Mutating a minibinder against a bacterial heme-binding protein

Target sequence: MVQDRRARVPQRAMSQELAERVAKAAQDKAAELGITMSVAVVDESGNMVYFVRGDTSSFITFESARGKAIMAAGFRRPTHEMMDGVRNNVAFWSSMAEKLKMQPGGGGHPLTLDGVIIGGVGCGGGIGDQDEVCSEAGAEAVNT

Starting binder, 78 residues: SPDEREAERLARKLGEGITLEEVEVLARILKRKAAGNRLQRAIADAVVEVVREAKEAGEDTRDQAREGASNLVDLALS

Folding the sequences together gives this model.
């Protein structure tokens, strides 16, 4: 008899179903660009929830996608927005990235629901700003 | 709270005049604010570790750590 939207945990937390939807949206964007894309989704603590490798994406894109997802979740902003700071202090960021298993570089985006961070998405395998564009498309799917 | 007052006092020194030791204090406050969030705690721990390592290094490394950690902490507080 009672429906309380606040009682539905998956609406406010990361889930496998949500992570798959995010990854599909990122890969759909990659297909529009004529490329394949590896996509990693992590929760707010940085735990891997879902990963998919693009059919023609390099094997090493697993670590880059995961590292970008963790970085976006941890600092709660798109990774490309941090890159000026990274380039201005490579020694500091190299140390931080190694300790935290993060990957500086465009293509990571925080995942938020109702203004609350629930994780991060990371994309690898593109060139230029393609990883960034695909990660943004993935992040937008959280609210659709 | 005492942590909030200390963080505000030290935050006014961000960008100019803050020391490596003071940035370390801010990082430890951030760790306490992270509560049970494992990633936020790991970030704070990494900052503390980088700052501690830099204290034993030459001036350029200390300046880079101070600047990087200060900017990161400022970001976390905003």
């Amino acid at each position: 008899m009672v429906q309380d939207r606040r009682a539905r945990v998956p609406q406010r937390a990361m889930s496998q179903e949500l992570a798959e939807r995010v990854a599909k949206a990122a890969q759909d964007k990659a297909a529009e660009l004529g490329i394949t894309m590896s996509v990693a989704v992590v929760d707010e603590s940085g735990n891997m929830v879902y990963f998919v490798r693009g059919d023609t994406s390099s094997f090493i894109t697993f670590e880059s996608a995961r590292g970008k997802a963790i970085m976006a979740a941890g600092f709660r902003r798109p990774t490309h927005e941090m890159m000026d700071g990274v380039r201005n202090n490579v020694a500091f960021w190299s140390s931080m990235a190694e300790k935290l298993k993060m990957q500086p570089g465009g293509g990571g985006h925080p995942l938020t629901l109702d203004g609350v961070i629930i994780g991060g998405v990371g994309c690898g395998g593109g060139i230029g700003d393609q990883d960034e564009v695909c990660s943004e498309a993935g992040a937008e799917a959280v609210n659709t | 709270s005492p942590d909030e007052r200390e963080a505000e006092r030290l935050a006014r020194k961000l960008g100019e005049g803050i020391t490596l030791e003071e940035v370390e204090v801010l990082a430890r406050i951030l760790k306490r604010k992270a509560a049970g969030n494992r990633l936020q705690r790991a970030i704070a721990d990494a900052v503390v570790e980088v700052v501690r390592e830099a204290k034993e290094a030459g001036e350029d490394t200390r300046d880079q750590a101070r600047e990087g950690a200060s900017n990161l902490v400022d970001l976390a507080l905003s």

The target's site combines a largely hydrophobic helical surface (I70, A73, G74, F75, F92, W93, M96, L100), loop residues including E44, S45, N47 and N89, and positive charges at R76, R77 and K99. The binder meets it with helices 3 and 4. Structures and binding outcomes here all come from computation, not experiment. Each variant mutates the best design so far, initially the starting binder, and is compared with it.

1. Q: What is the expected binding outcome of L75K? A: Likely comparable, so it is not kept. Leucine in helix 4 packs against target R77, and lysine does too, despite the like charge. Its long hydrocarbon stem may stand in for leucine.

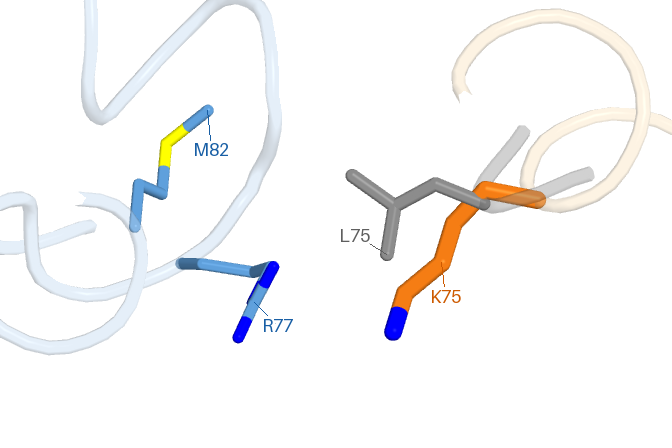
L75K beside target R77 and M82, with the old side chain gray, the new one orange and target residues blue. These views use one predicted model apiece and draw its polar contacts as dashes; the description keeps to bonds found in a majority of the models.

2. Q: Is my colleague right that I43Q weakens predicted binding? A: Yes, a large loss is predicted. This helix 3 isoleucine rests against target G74, F75, L100 and M102. Glutamine hydrogen-bonds to the G74 backbone but loses L100. One bond probably cannot repay placing a polar amide on so oily a patch.

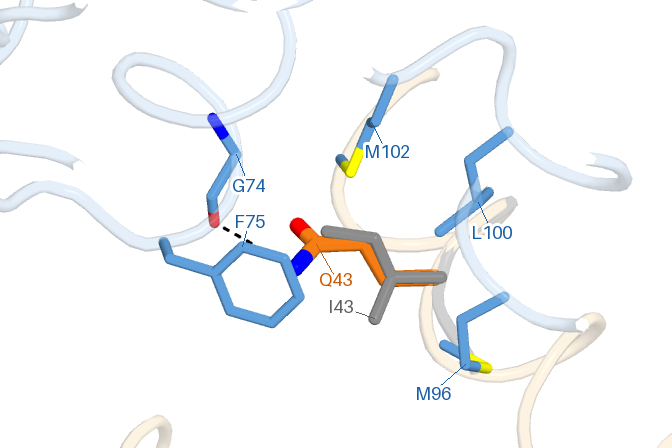
I43Q with target G74, F75, M96, L100 and M102.

3. Q: Is the L39N variant predicted to bind less well? A: Yes, much weaker binding is expected. Leucine in helix 3 nestles against target S45, I70, A73 and G74. With asparagine, the binder cannot be placed reliably, so one can only infer that the amide suits this pocket poorly.

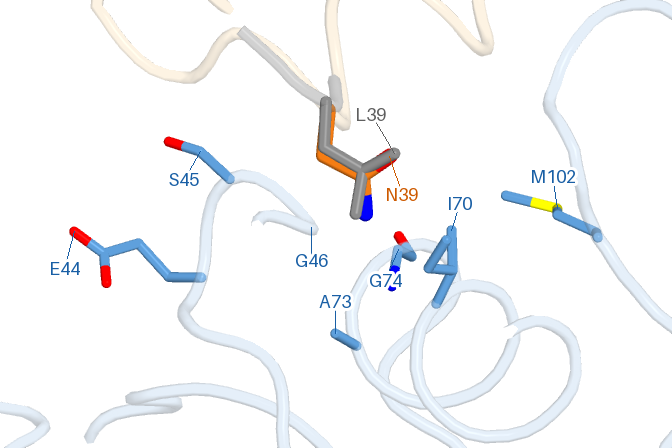
L39N with target E44, S45, G46, I70, A73, G74 and M102.

4. Q: Is N37F expected to enhance or reduce affinity? A: It is expected to reduce it sharply. This loop asparagine only grazes target E44 and R76. With phenylalanine the binder docks differently, putting the ring against target A91. Asparagine may help shape the loop leading into helix 3.

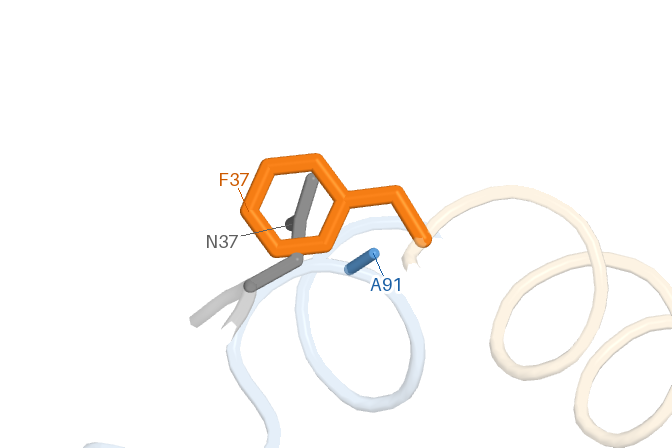
N37F near target A91, with the old binder overlaid on the new pose.

5. Q: What happens to predicted binding with V50M? A: It probably stays level, and valine remains. Valine in helix 3 contacts target F92 and K99, whereas methionine contacts F92 and M96. The surface seems to accept either hydrophobic shape.

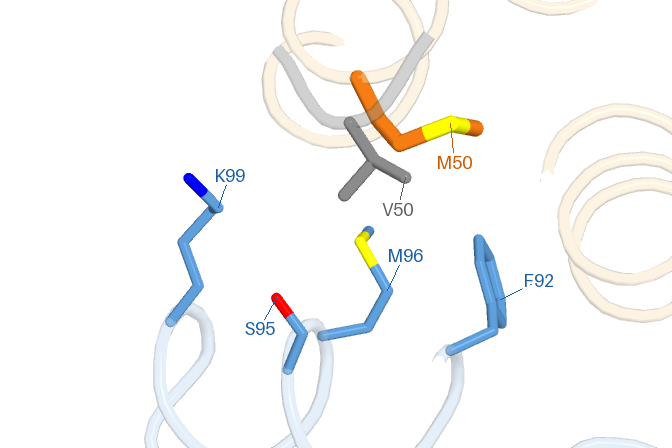
V50M with target F92, S95, M96 and K99.

6. Q: How is Q40L predicted to compare with the best design so far? A: Binding is expected to be impaired. Glutamine in helix 3 hydrogen-bonds to the backbone of target G74 and lies against R76. Leucine cannot make that bond and hardly reaches either residue, which plausibly explains the loss.

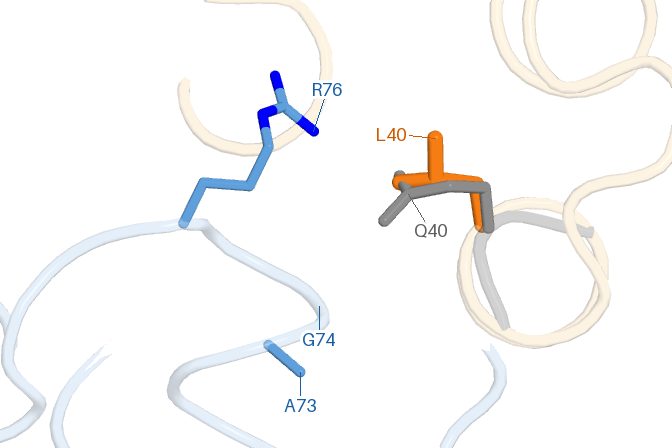
Q40L with target A73, G74 and R76.

7. Q: My colleague thinks N37D is predicted to bind more poorly. Do you agree? A: Yes, it is predicted to bind far more poorly. Aspartate turns a glancing contact into a salt bridge with target R76, but binder Q40 loses its packing on R76 and binder L39 loses target I70. The new pairing may pull these neighbors out of place.

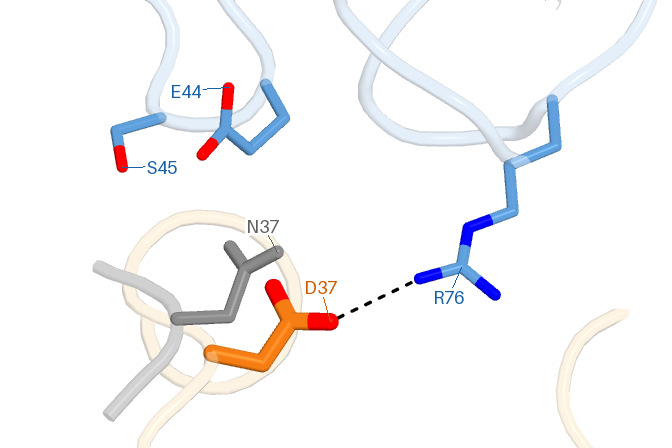
N37D with target E44, S45 and R76.

8. Q: Is weaker binding expected from N37M? A: Yes, a large drop is predicted. Like phenylalanine, methionine ends up against target A91 in a different pose, away from asparagine's light contacts. The loop seems to need something small and neutral that neither these residues nor aspartate supply.

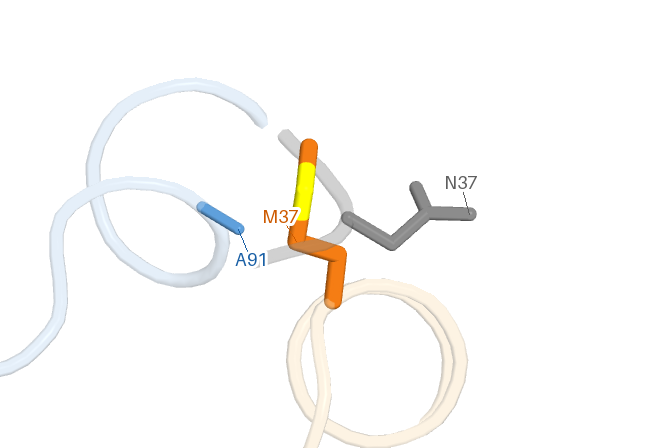
N37M near target A91, with the old binder overlaid on the new pose.

9. Q: Is E49Q expected to be affinity-enhancing or affinity-reducing? A: Neither is expected, so glutamate stays. In helix 3, glutamine gives up the salt bridge to target K99 but still packs against it. The charge may be dispensable because binder E53 also pairs with K99.

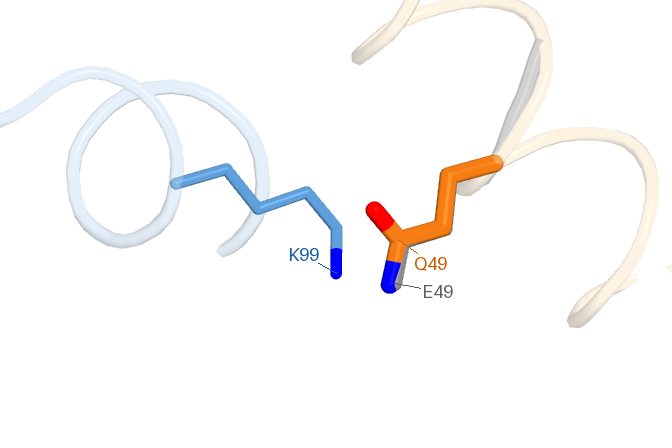
E49Q with target K99.

10. Q: What happens when the binder carries R38F? A: Binding is predicted to deteriorate. Arginine in helix 3 hydrogen-bonds to target N47, while phenylalanine leans on S45 instead. Ring packing appears a poor substitute for a polar bond to this loop.

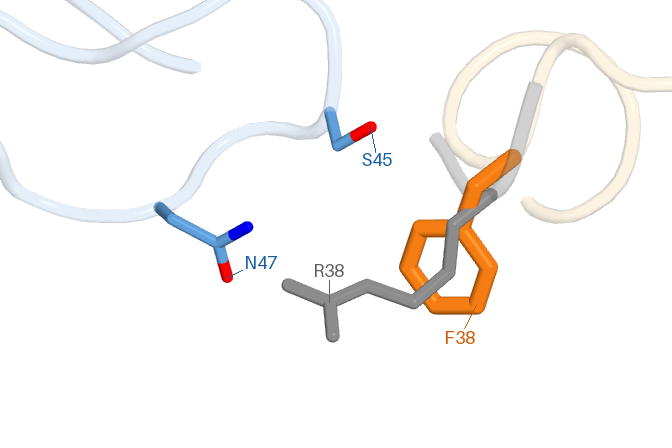
R38F with target S45 and N47.

11. Q: What outcome is expected for L39T? A: Predicted binding is comparable, so leucine stays. Threonine gives up leucine's packing but hydrogen-bonds to the backbone of target S45 through both its side chain and its own backbone. Binder N37 also gains a bond to the backbone of target E44. These bonds may compensate in a way asparagine at 39 does not.

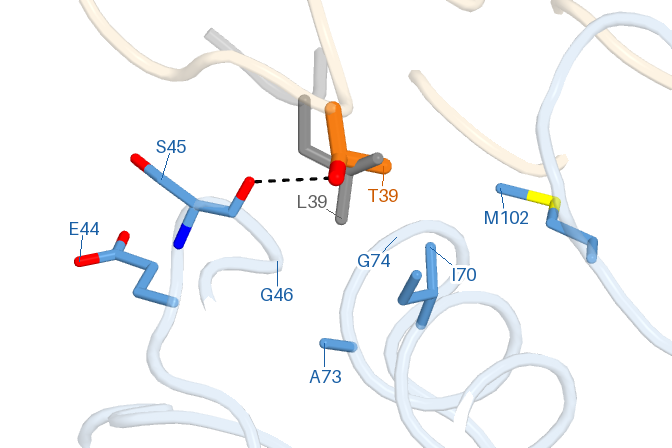
L39T with target E44, S45, G46, I70, A73, G74 and M102.

12. Q: Is it true, as my colleague thinks, that R38V is expected to bind more poorly? A: Yes, far poorer binding is predicted, with no dependable pose. Valine cannot form arginine's hydrogen bond to target N47. It also favors helices less, and may be too short for phenylalanine's fallback contact.

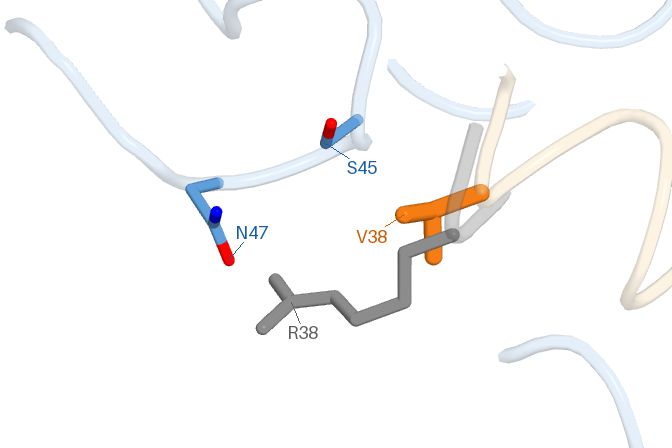
R38V with target S45 and N47.

13. Q: Would the L72K variant be expected to bind less well? A: Yes, weaker binding is predicted. Leucine in helix 4 sits against target F75, F92 and W93, while lysine makes no lasting contact. Binder Q64, A69 and L75 lose contacts too, suggesting that a charge facing this aromatic cluster loosens the helix's grip.

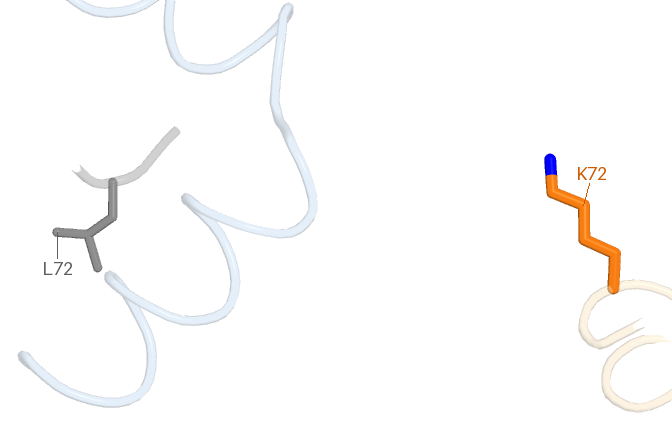
L72K, with the old binder overlaid on the new pose and no target residue close enough to draw.

14. Q: Is A65S expected to raise or lower affinity? A: It is expected to raise it, and becomes the best design so far. Alanine in helix 4 brushes target F92, and serine brushes N89. Binder V50 gains target S95 and M96, and binder N71 bonds to target R77, though binder A69 and L72 lose some aromatic packing and E49 loses its salt bridge. Serine's own contact explains little, so the benefit may come from reseating the helices.

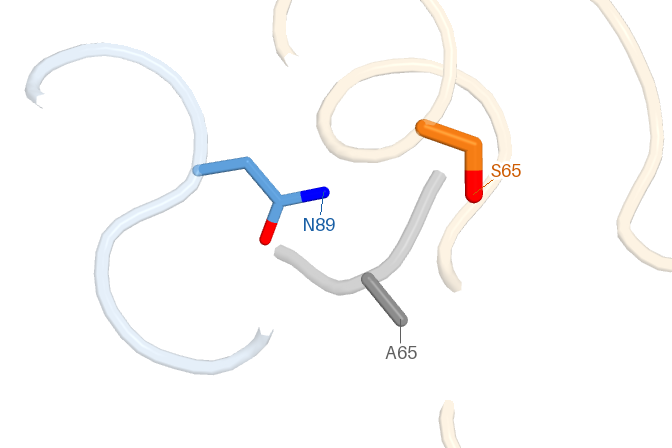
A65S with target N89.

15. Q: What happens to predicted binding when Q64M is added to the A65S design? A: It probably stays level, and glutamine remains. This helix 4 position trades a hydrogen bond from its backbone to target N89 for methionine packing on F92, apparently an even exchange.

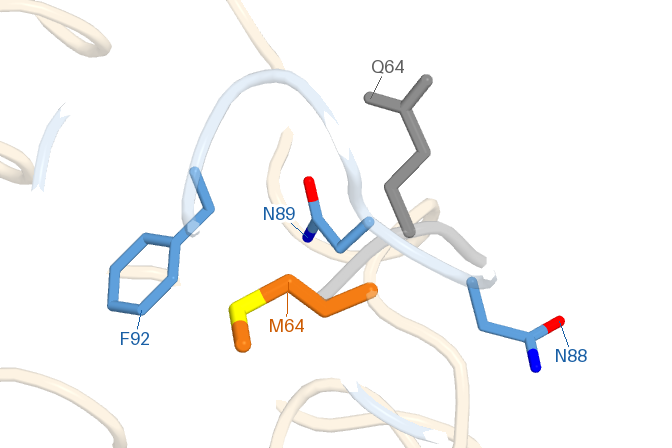
Q64M with target N88, N89 and F92.

16. Q: How is D74E expected to fare against the best design so far? A: Likely about the same, so it is not kept. Aspartate in helix 4 packs against target R77 and forms a salt bridge with it. The longer glutamate retains only the packing, suggesting that the bridge adds little.

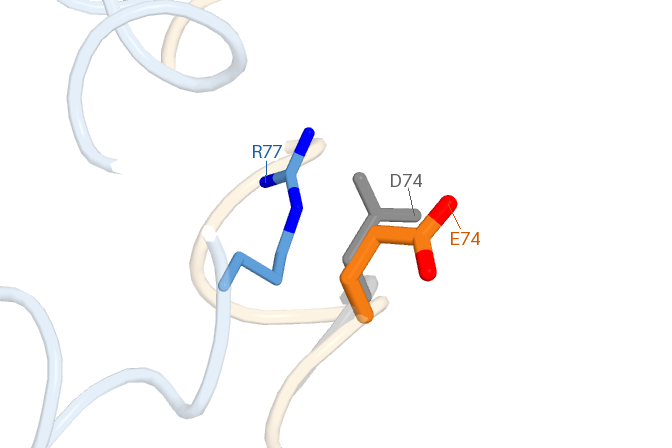
D74E with target R77.

17. Q: My colleague suspects that E22D weakens predicted binding. Does it? A: No, stronger binding is predicted, and E22D joins A65S in the best design so far. Neither acid at this helix 2 position has a stable target contact. Binder Q64 gains target F92, and binder E67 packs on target G85 and bonds to N89, while binder I43 and N71 lose some contacts. The effect seems indirect, and the contacts do not reveal its cause.

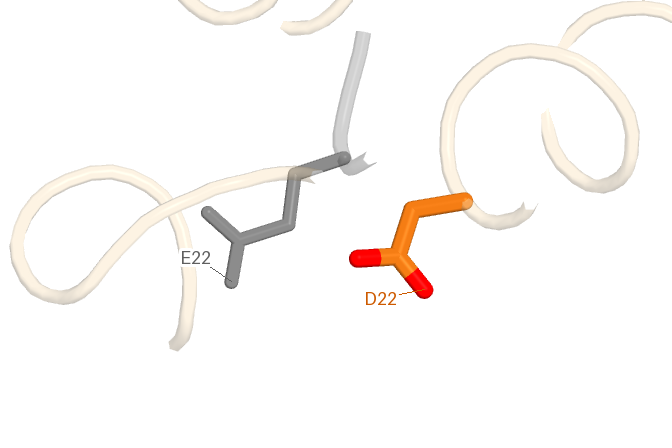
E22D, with no target residue close enough to draw.

18. Q: Is weaker binding predicted if L39Q is added to this double mutant? A: Yes, a steep decline is expected. Glutamine still touches target S45 and G74 and bonds to the I70 backbone, but loses leucine's packing on I70 and A73. Binder Q40, Q64 and E67 also lose contacts. As with asparagine, an amide seems ill suited to a pocket that accepts leucine or compact threonine.

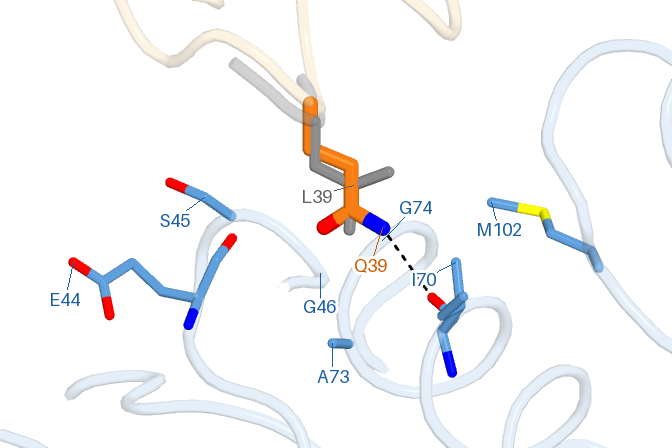
L39Q with target E44, S45, G46, I70, A73, G74 and M102.

19. Q: Is E49G expected to enhance or reduce affinity? A: It is expected to reduce it. Glutamate forms a salt bridge with target K99 in this design, and glycine scarcely reaches that residue. Since neutral glutamine is tolerated in the starting binder, the likelier causes are the missing side chain and glycine's tendency to destabilize helices.

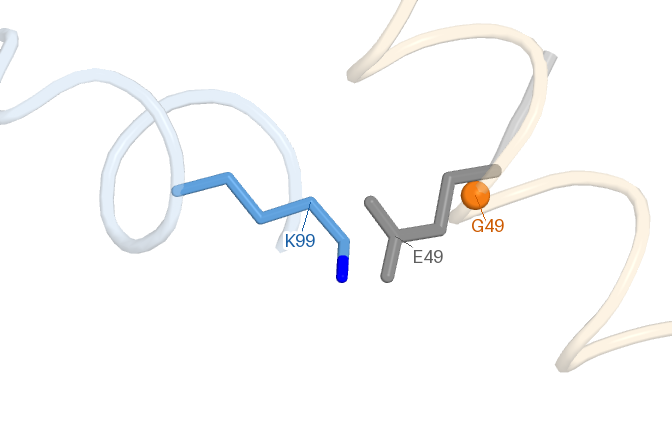
E49G with target K99.

The best design overall carries A65S and E22D, and is predicted to bind far better than the start, with a confidently modelled interface.

Final sequence: SPDEREAERLARKLGEGITLEDVEVLARILKRKAAGNRLQRAIADAVVEVVREAKEAGEDTRDQSREGASNLVDLALS

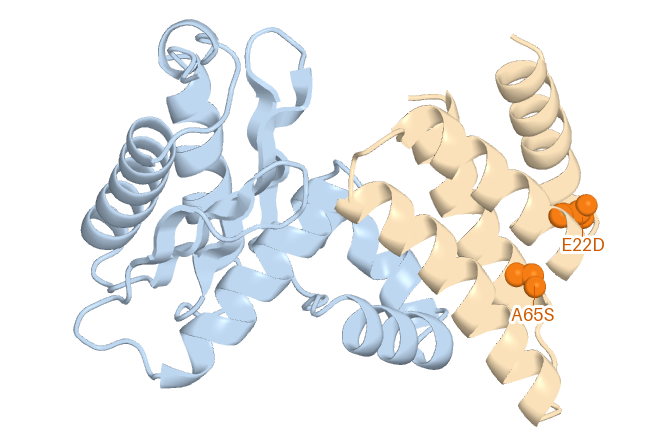
The final complex, with the target pale blue, the binder pale orange and the side chains that differ from the start as orange spheres.

What does this target want from a binder? The predictions favor a hydrophobic face on helix 3: isoleucine at 43 against target G74, F75 and M102, and valine or methionine at 50 against F92 and M96. Position 39 takes leucine for packing or threonine for backbone bonds. Around that face, they favor binder N37 in the loop, R38 bonding to target N47, and Q40 bonding to the target's G74 backbone. Position 49 suits a long, helix-friendly side chain beside target K99, charged or not.

On helix 4, leucine is favored over lysine at 72, although binder E67, N71 and L75 make much of the final contact with the target's aromatic cluster. Positions 64, 74 and 75 tolerate the substitutions tried. Serine at 65 and aspartate at 22 are favored despite little or no direct contact.

The predictions argue against amides at 39 and 43, hydrophobic replacements at 37, 38 and 40, aspartate at 37 and glycine at 49. A new hydrogen bond or salt bridge is no assurance of improvement when it costs existing packing.